The target is a DUF3263 domain-containing protein from Actinomycetota.

Target sequence: MTDLDTVPLTDRDRAILDFERSWWTRGGVKETAIGEELELSASRYYALLAEIMDMPAAMDHDPLLVRRLRRLRDARRRSRAAGAEAARDADAGGRP

Starting minibinder sequence: SVKEYIYYLREKLIEESKDLNDDEIIDKFVEYAQELVQKKKANKEDLEEYYEIAKEVMEEIGVSDETAKEIDEELKQMIKPISQ

Here is the predicted structure of the unmutated complex.
Amino acid sequence: MTDLDTVPLTDRDRAILDFERSWWTRGGVKETAIGEELELSASRYYALLAEIMDMPAAMDHDPLLVRRLRRLRDARRRSRAAGAEAARDADAGGRP
Amino acid sequence: SVKEYIYYLREKLIEESKDLNDDEIIDKFVEYAQELVQKKKANKEDLEEYYEIAKEVMEEIGVSDETAKEIDEELKQMIKPISQ
């Protein structure tokens, strides 16, 4: 049965998750390694990662990583929503 | 200087945790472990020392058992692939 909840990870999905788990063991700049190892722009990588982390198959592949990524995103969204409300009050004049 | 930085992280983690919820605390512990390896060239022994410091900090700041277990699992998983 191949409904959305059971869609398997593609090879690229797995490579992205595995890179996110292990990138810190490398020297150098993460975004440069993304281009060299995955042939993705940094912006494309993060967009794909955001989609992948919501897949049930991603949770099956690396539950610790996926739980941490989801928690961080949710915390940042909550913090940004609160900060955006405060910033609108203080930052009504627009950008510098 | 890696050992000195690990000593410094003890106080830094305690101070920063005052402004963070448990989920953010987990991320902070993991981020410092990554920094130690990536930027400070910490070896496995250094990360094991950091892990001991992290346990002391968790007791001091009073994280929940569930949060402590999560940090423990994350740090153990990070130490495992560092062979030396």
């Amino acid at each position: 049965m191949t409904d959305l909840d059971t869609v398997p990870l593609t090879d690229r999905d797995r490579a992205i998750l595995d890179f996110e788990r292990s990138w810190w063991t490398r020297g150098g700049v993460k975004e440069t390694a993304i281009g060299e190892e995955l042939e993705l722009s940094a912006s494309r990588y993060y967009a794909l990662l955001a989609e992948i982390m919501d897949m049930p198959a991603a949770m099956d592949h690396d539950p610790l990583l996926v739980r941490r990524l989801r928690r961080l995103r949710d915390a940042r969204r909550r913090s940004r929503a609160a900060g955006a409300e405060a910033a609108r009050d203080a930052d009504a004049g627009g950008r510098p | 200087s890696v050992k000195e930085y690990i000593y410094y992280l003890r106080e830094k983690l305690i101070e920063e945790s005052k402004d963070l919820n448990d989920d953010e605390i987990i991320d902070k512990f993991v981020e410092y472990a990554q920094e130690l390896v990536q930027k400070k060239k910490a070896n496995k022994e250094d990360l094991e020392e950091y892990y001991e410091i992290a346990k002391e900090v968790m007791e001091e700041i009073g994280v929940s058992d569930e949060t402590a277990k999560e940090i423990d699992e994350e740090l153990k998983q990070m130490i495992k692939p560092i062979s030396q």

All structures and outcomes here are computed predictions, and none has been verified by experiment.

If we make Gln77Glu + Ile82Phe in the binder's fourth helix, do we lose affinity?

Result: No, predicted affinity is about the same, and the parent sequence stays. Glu77 turns a hydrogen bond with target Arg21 into a salt bridge but leaves target Leu64. Phe82 keeps the contact with target Trp24 and adds Thr25. These gains and losses may cancel.

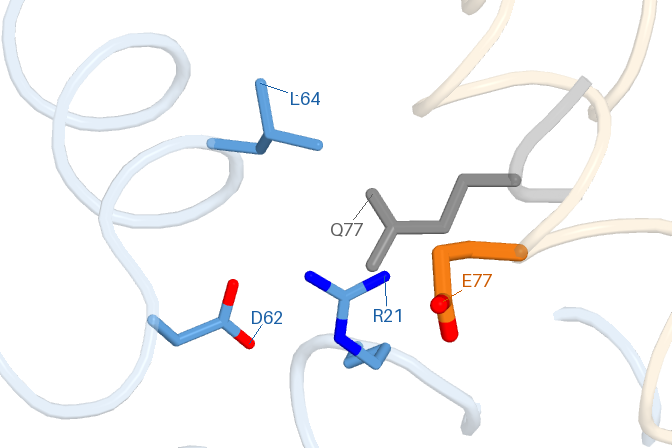
Gln77Glu beside target Arg21, Asp62 and Leu64, with the old side chain gray, the new one orange and target residues blue. Each close-up shows one of several predicted models, with close polar atoms joined by dashes; the text counts only contacts that most of the models share.

Predict the consequence of Val30Leu + Glu73Ile + Met78Glu for target engagement.

Result: Probably weaker engagement, and the model cannot place the variant reliably. In the parent sequence, Val30 in the second helix rests against target Arg68, Glu73 pairs with target Arg67 and touches Leu64, and Met78 lies against target Trp24. Removing a salt bridge while putting a charge beside an aromatic ring could be costly.

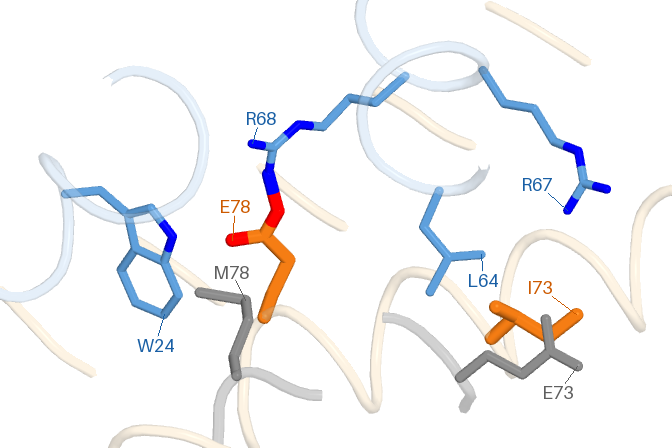
Glu73Ile + Met78Glu, with target Trp24, Leu64, Arg67 and Arg68.

Is binding impaired by Pro81Ile, near the end of the fourth helix?

Result: Not at all; predicted binding is greatly enhanced, and this variant becomes the parent sequence. Proline made no lasting contact, whereas isoleucine settles against target Arg21 and Trp24. Binder Gln34 also reaches target Trp23. The branched side chain probably covers exposed nonpolar surface, and removing proline may steady the helix.

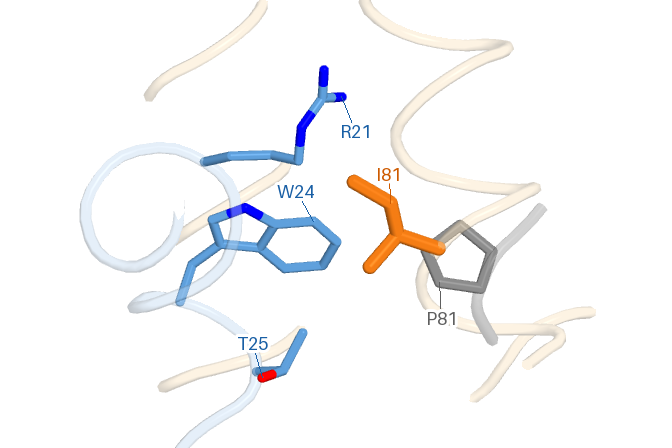
Pro81Ile, with target Arg21, Trp24 and Thr25.

If we make Ile26Phe + Gln34Arg in the second helix, do we lose affinity?

Result: Yes, predicted affinity falls sharply. Ile26 only grazed target Arg71, while Phe26 lies against both Arg68 and Arg71. Arg34 retains glutamine's contacts with target Trp23 and Trp24 but brings positive charge close to Arg68. Repulsion may contribute, as may the loss of binder Gln38's hydrogen bond and Glu73's salt bridge.

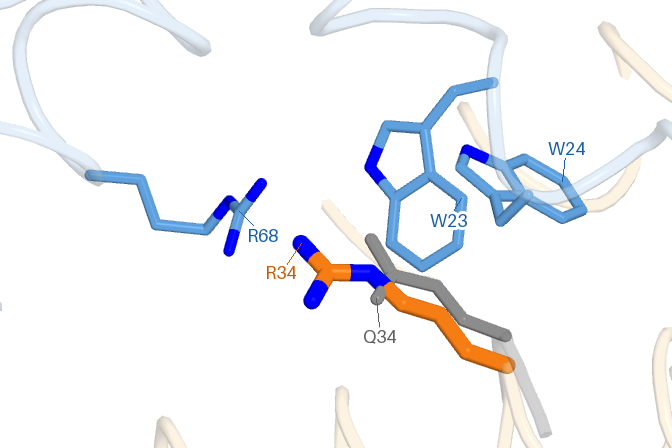
Gln34Arg, with target Trp23, Trp24 and Arg68.

Predict the consequence of Asp27Asn + Glu74Gln for target engagement.

Result: Probably stronger engagement, and both substitutions enter the parent sequence. Asn27, in the second helix, stays against target Leu72 and adds a hydrogen bond to Arg68. Gln74, in the fourth, gives up a salt bridge with target Arg68 but hydrogen-bonds to the backbone of Leu64. An amide can donate hydrogen bonds that a carboxylate cannot, which may help, though neither substitution is tested alone.

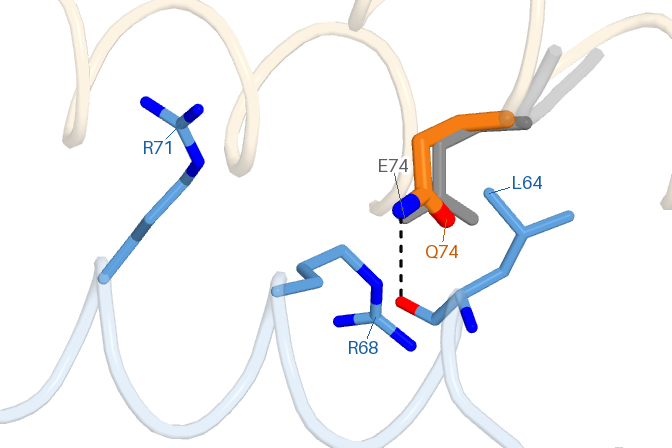
Glu74Gln, with target Leu64, Arg68 and Arg71.

Is binding impaired by Asp23Ser + Glu24Lys + Gln77Tyr?

Result: No, predicted binding is preserved, and the parent sequence stays. In the second helix, Ser23 loses aspartate's salt bridges to target Arg71 and Arg78, while position 24 remains peripheral. Tyr77 keeps its contact with target Leu64, reaches Arg21 and hydrogen-bonds to Asp62, possibly making up for the lost charge pairs.

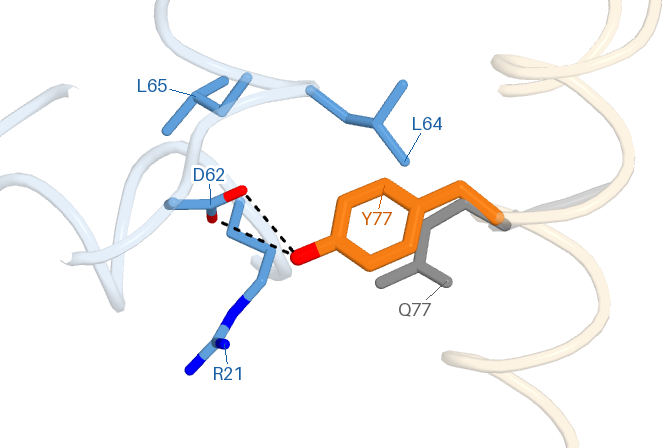
Gln77Tyr, with target Arg21, Asp62, Leu64 and Leu65.

If we make Asp23Gly + Gln74Ile + Met78Lys, do we lose affinity?

Result: Yes, predicted affinity falls steeply, and no dependable binding arrangement emerges. Glycine cannot form Asp23's salt bridges, isoleucine cannot supply Gln74's hydrogen bond to the target backbone, and lysine puts a charge where Met78 met target Trp24. Any of these could contribute.

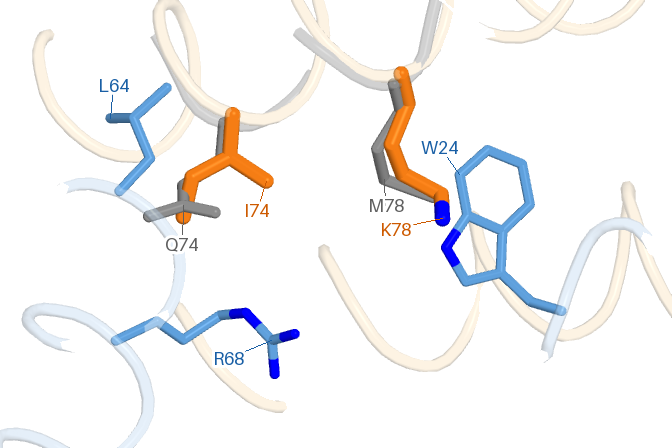
Gln74Ile + Met78Lys laid onto the parent sequence's pose, with target Trp24, Leu64 and Arg68.

Predict the consequence of Gln34Ile + Glu70Trp + Met78Phe for target engagement.

Result: Probably much weaker engagement. Ile34 touches the same target tryptophans as glutamine did, and Phe78 keeps target Trp24 while adding Arg68. Trp70, in the fourth helix, lies against target Arg67 and Arg71 but cannot form glutamate's salt bridges with them. Added bulk seems a poor exchange for that charge pairing.

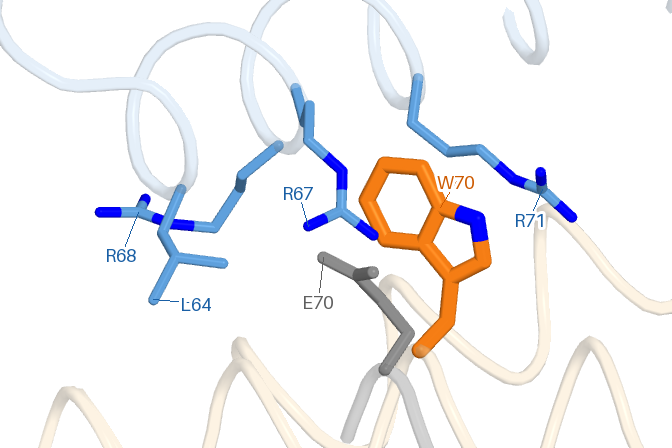
Glu70Trp, with target Leu64, Arg67, Arg68 and Arg71.

Is binding impaired by Asn21Leu + Lys41Thr + Met78Gln?

Result: Yes, predicted binding is severely impaired, and the binder sits differently on the target. The loop residues Asn21 and Lys41 only brushed the target, and their replacements make no lasting contact. Gln78 loses methionine's hold on target Trp24. That loss may matter, but the contacts do not establish why the binder moves.

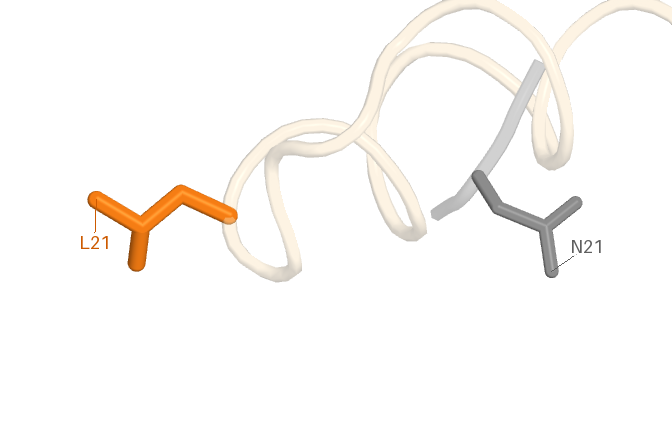
Asn21Leu, with the old binder laid onto the new pose and no target residue near enough to draw.

If we make Glu70Leu, do we lose affinity?

Result: Yes, predicted affinity falls. Leucine touches target Arg71, but the salt bridges to Arg67 and Arg71 disappear, and a new hydrogen bond from binder Gln74 to target Arg68 does not appear to compensate. As a lone substitution, this is direct support for the value of glutamate here.

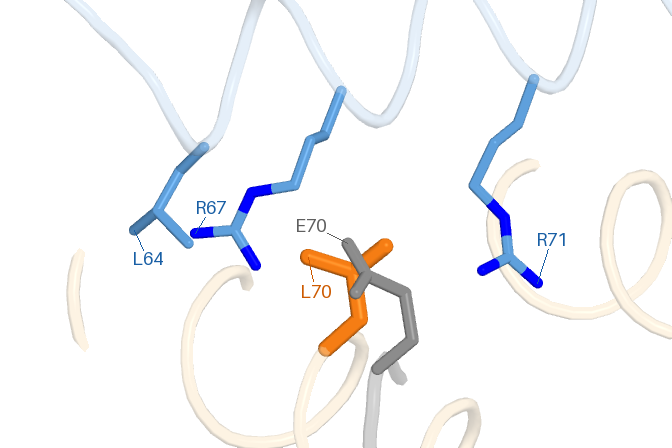
Glu70Leu, with target Leu64, Arg67 and Arg71.

Predict the consequence of Gln38His + Lys41Gly + Ile81Glu for target engagement.

Result: Probably no real change, so the parent sequence is retained. His38, in the second helix, preserves glutamine's hydrogen bonds to the backbone of target Arg26 and Gly28, while Gly41 loses only a glancing contact. Glu81 still lies against target Arg21 and Trp24 and adds a salt bridge to Arg21. Position 81 apparently need not be hydrophobic if it covers this patch.

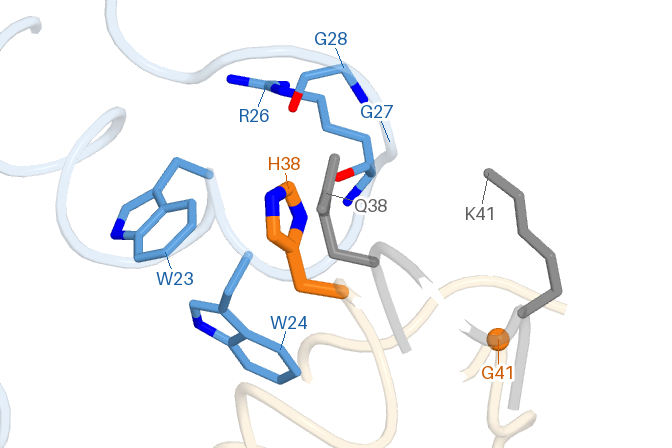
Gln38His + Lys41Gly, with target Trp23, Trp24, Arg26, Gly27 and Gly28.

Is binding impaired by Gln34Arg + Glu66Gln + Met78Gln?

Result: Yes, it is predicted to be impaired. Arg34 again approaches the like charge of target Arg68, and binder Gln38 loses its hydrogen bonds to the target loop. Gln66 gives up a marginal contact with target Arg71. Gln78 still touches target Trp24, though its polar amide may suit the ring less well than methionine does.

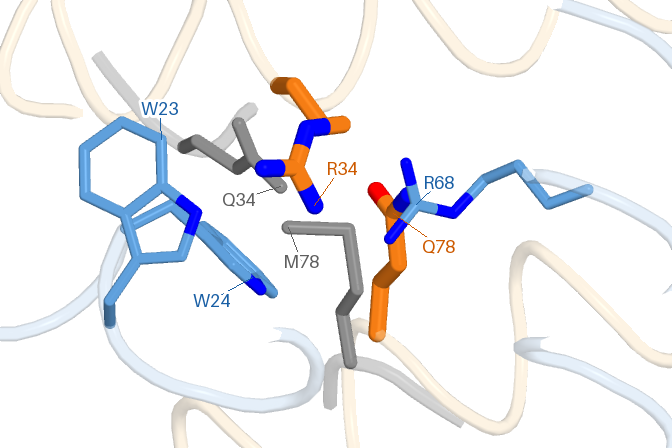
Gln34Arg + Met78Gln, with target Trp23, Trp24 and Arg68.

If we make Glu70Arg + Ile81Val, do we lose affinity?

Result: Yes, predicted affinity drops a long way. Arg70 replaces the salt bridges to target Arg67 and Arg71 with a positive charge next to Arg71. Val81 retains target Arg21 and Trp24 and adds Ser22, so the charge reversal is the likelier cause.

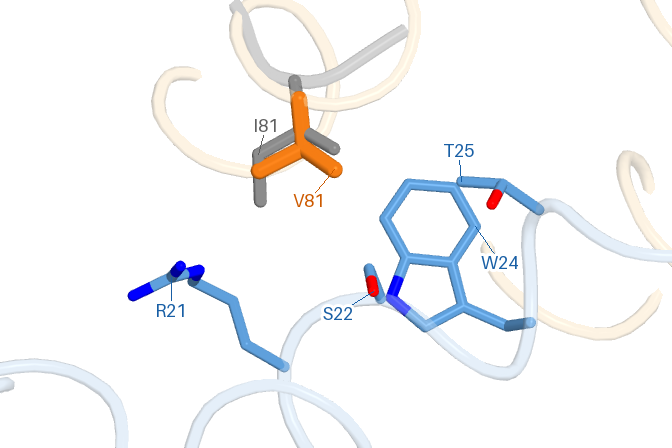
Ile81Val, with target Arg21, Ser22, Trp24 and Thr25.

Predict the consequence of Lys41Leu + Glu70Trp + Met78Phe for target engagement.

Result: Probably far weaker engagement. Leu41 makes no lasting contact. Trp70 spreads across target Arg67, Arg68 and Arg71 without balancing their charge, and Phe78 again meets target Trp24 and Arg68. This aromatic pair has now fared badly with different accompanying substitutions, suggesting that the pair carries much of the cost.

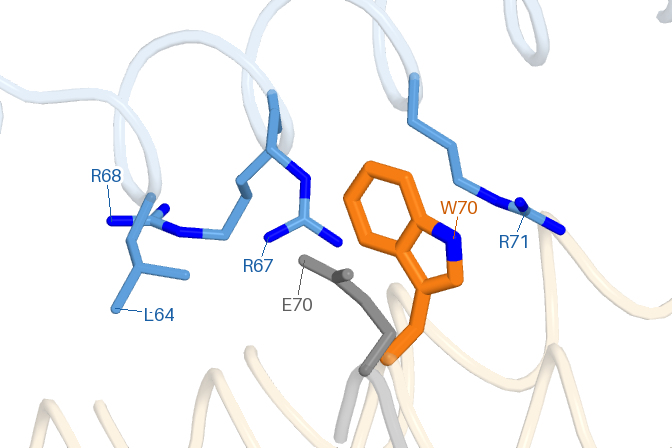
Glu70Trp, with target Leu64, Arg67, Arg68 and Arg71.

Is binding impaired by Glu24Asp + Asn27Asp + Ile82Val?

Result: Not at all; it is predicted to be enhanced, and all three enter the parent sequence. Asp24 forms a salt bridge with target Arg78, where glutamate scarcely reached the target. Restored Asp27 trades a hydrogen bond for salt bridges to target Arg68 and Arg71, although binder Asp23 loses its own to Arg71. Val82 touches target Trp24, from which Ile82 had drifted. Better charge pairing is a plausible reason, but the credit cannot be divided.

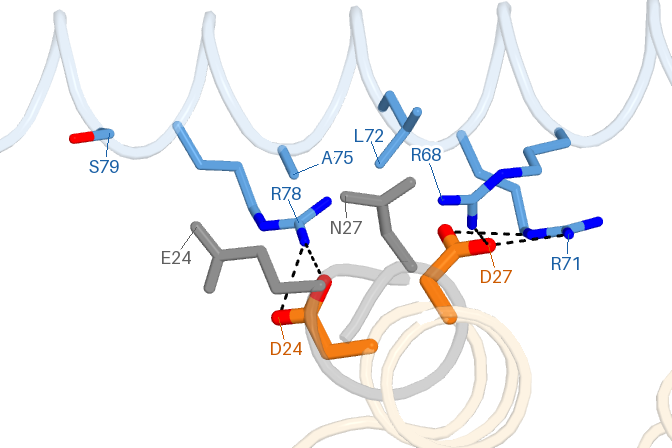
Asn27Asp + Glu24Asp, with target Arg68, Arg71, Leu72, Ala75, Arg78 and Ser79.

If we make Glu31Gln + Val37Ile + Met78Trp, do we lose affinity?

Result: Yes, predicted affinity falls. In the second helix, position 31 still only skims target Arg68, and Ile37 touches target Trp24 as valine did. Trp78 keeps Trp24 and reaches target Arg68, but binder Gln74 loses its hydrogen bond and contact with target Leu64. The larger side chains may shift the fit.

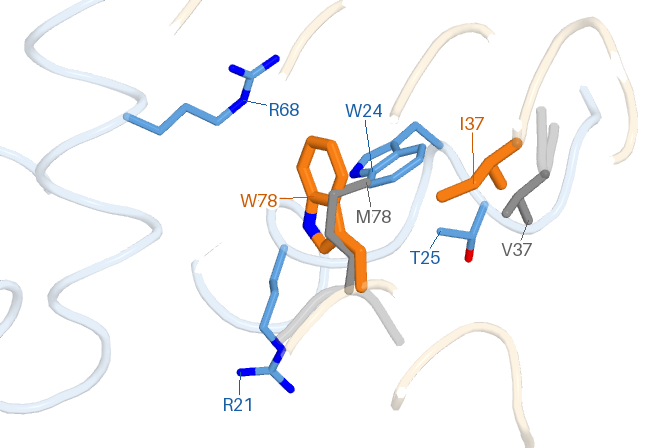
Met78Trp + Val37Ile, with target Arg21, Trp24, Thr25 and Arg68.

Predict the consequence of Glu70Tyr + Ile81Val for target engagement.

Result: Probably much weaker engagement. Tyr70 hydrogen-bonds to the target backbone at Leu64 and Arg68 but forfeits glutamate's salt bridges, and Val81 loses target Arg21. Binder Asp24 and Asp27 also come unpaired from target Arg78 and Arg68, respectively. The new hydrogen bonds seem unable to replace this charged network.

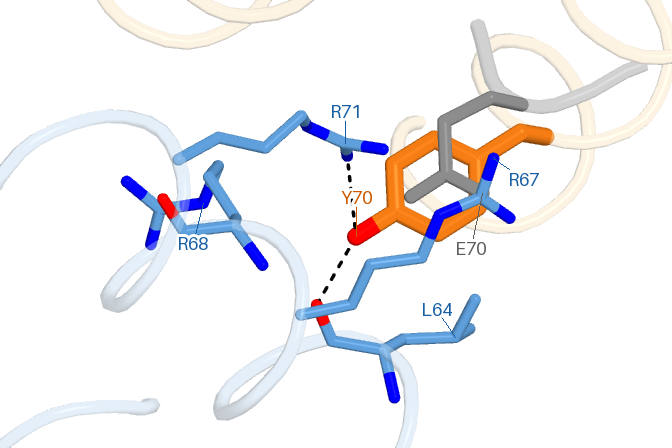
Glu70Tyr, with target Leu64, Arg67, Arg68 and Arg71.

Is binding impaired by Glu70Asp + Met78Ile?

Result: Yes, the model predicts impairment. Asp70 keeps the salt bridges to target Arg67 and Arg71 but no longer packs against Arg67, and Ile78 still touches target Trp24. Such similar contacts explain little; glutamate's reach or methionine's flexibility may matter.

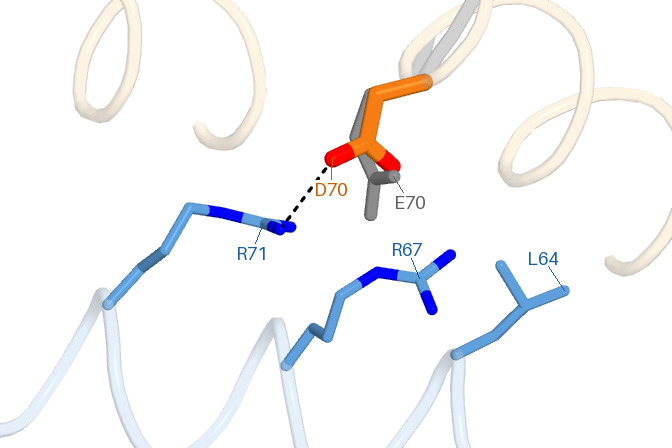
Glu70Asp, with target Leu64, Arg67 and Arg71.

If we make Val82Asn, do we lose affinity?

Result: No, predicted affinity is kept, and the parent sequence is unchanged. Asparagine touches target Trp24 as valine did, suggesting that this position near the binder's end tolerates a polar side chain.

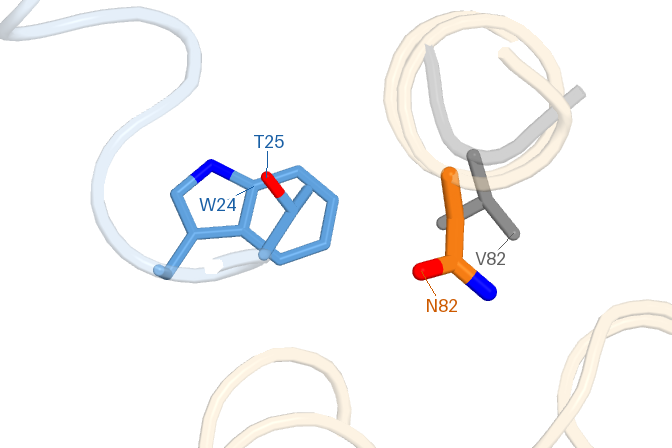
Val82Asn, with target Trp24 and Thr25.

The best design overall carries Glu24Asp + Gln74 in place of Glu74, together with Pro81Ile + Ile82Val. It is predicted to bind far better than the starting design, with a confidently modelled interface.

Final sequence: SVKEYIYYLREKLIEESKDLNDDDIIDKFVEYAQELVQKKKANKEDLEEYYEIAKEVMEEIGVSDETAKEIDEQLKQMIKIVSQ

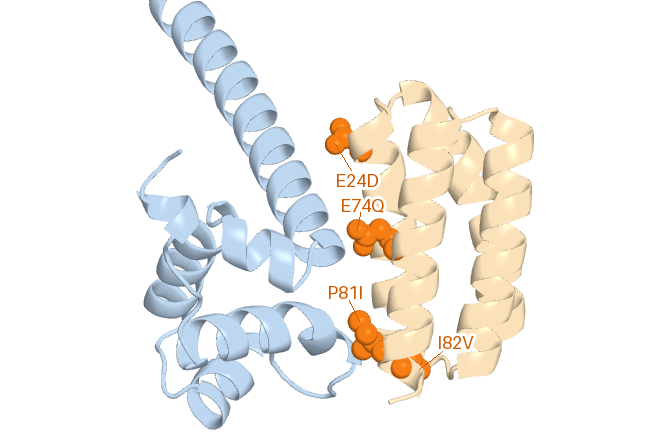
The final complex, with the target pale blue, the binder pale orange and the side chains that differ from the start as orange spheres.

The predictions favor a binder that meets two target surfaces with its second and fourth helices. Along the target's arginine-rich helix, they favor acidic side chains: binder Glu70 against Arg67 and Arg71, Glu73 against Arg67, Asp27 against Arg68 and Arg71, and Asp24 against Arg78. Glutamate at 70 is the best supported, since every variant replacing it fares worse. Not every position needs a charge, as neutral Gln74 hydrogen-bonds to the backbone of target Leu64.

Around target Trp24, the predictions favor close packing from binder Gln34, Val37, Met78 and Ile81, with Gln38 against neighboring Trp23. Replacing proline with isoleucine at 81 gives the largest predicted gain, and glutamate also appears tolerated there. Methionine is the preferred choice at 78, although its replacements always come with other substitutions. Positions 77 and 82 seem more forgiving.

The predictions argue against arginine at binder positions 34 and 70, where it faces the target's own positive charge, against aromatic bulk at 70 and 78, and against charged or polar replacements for Met78.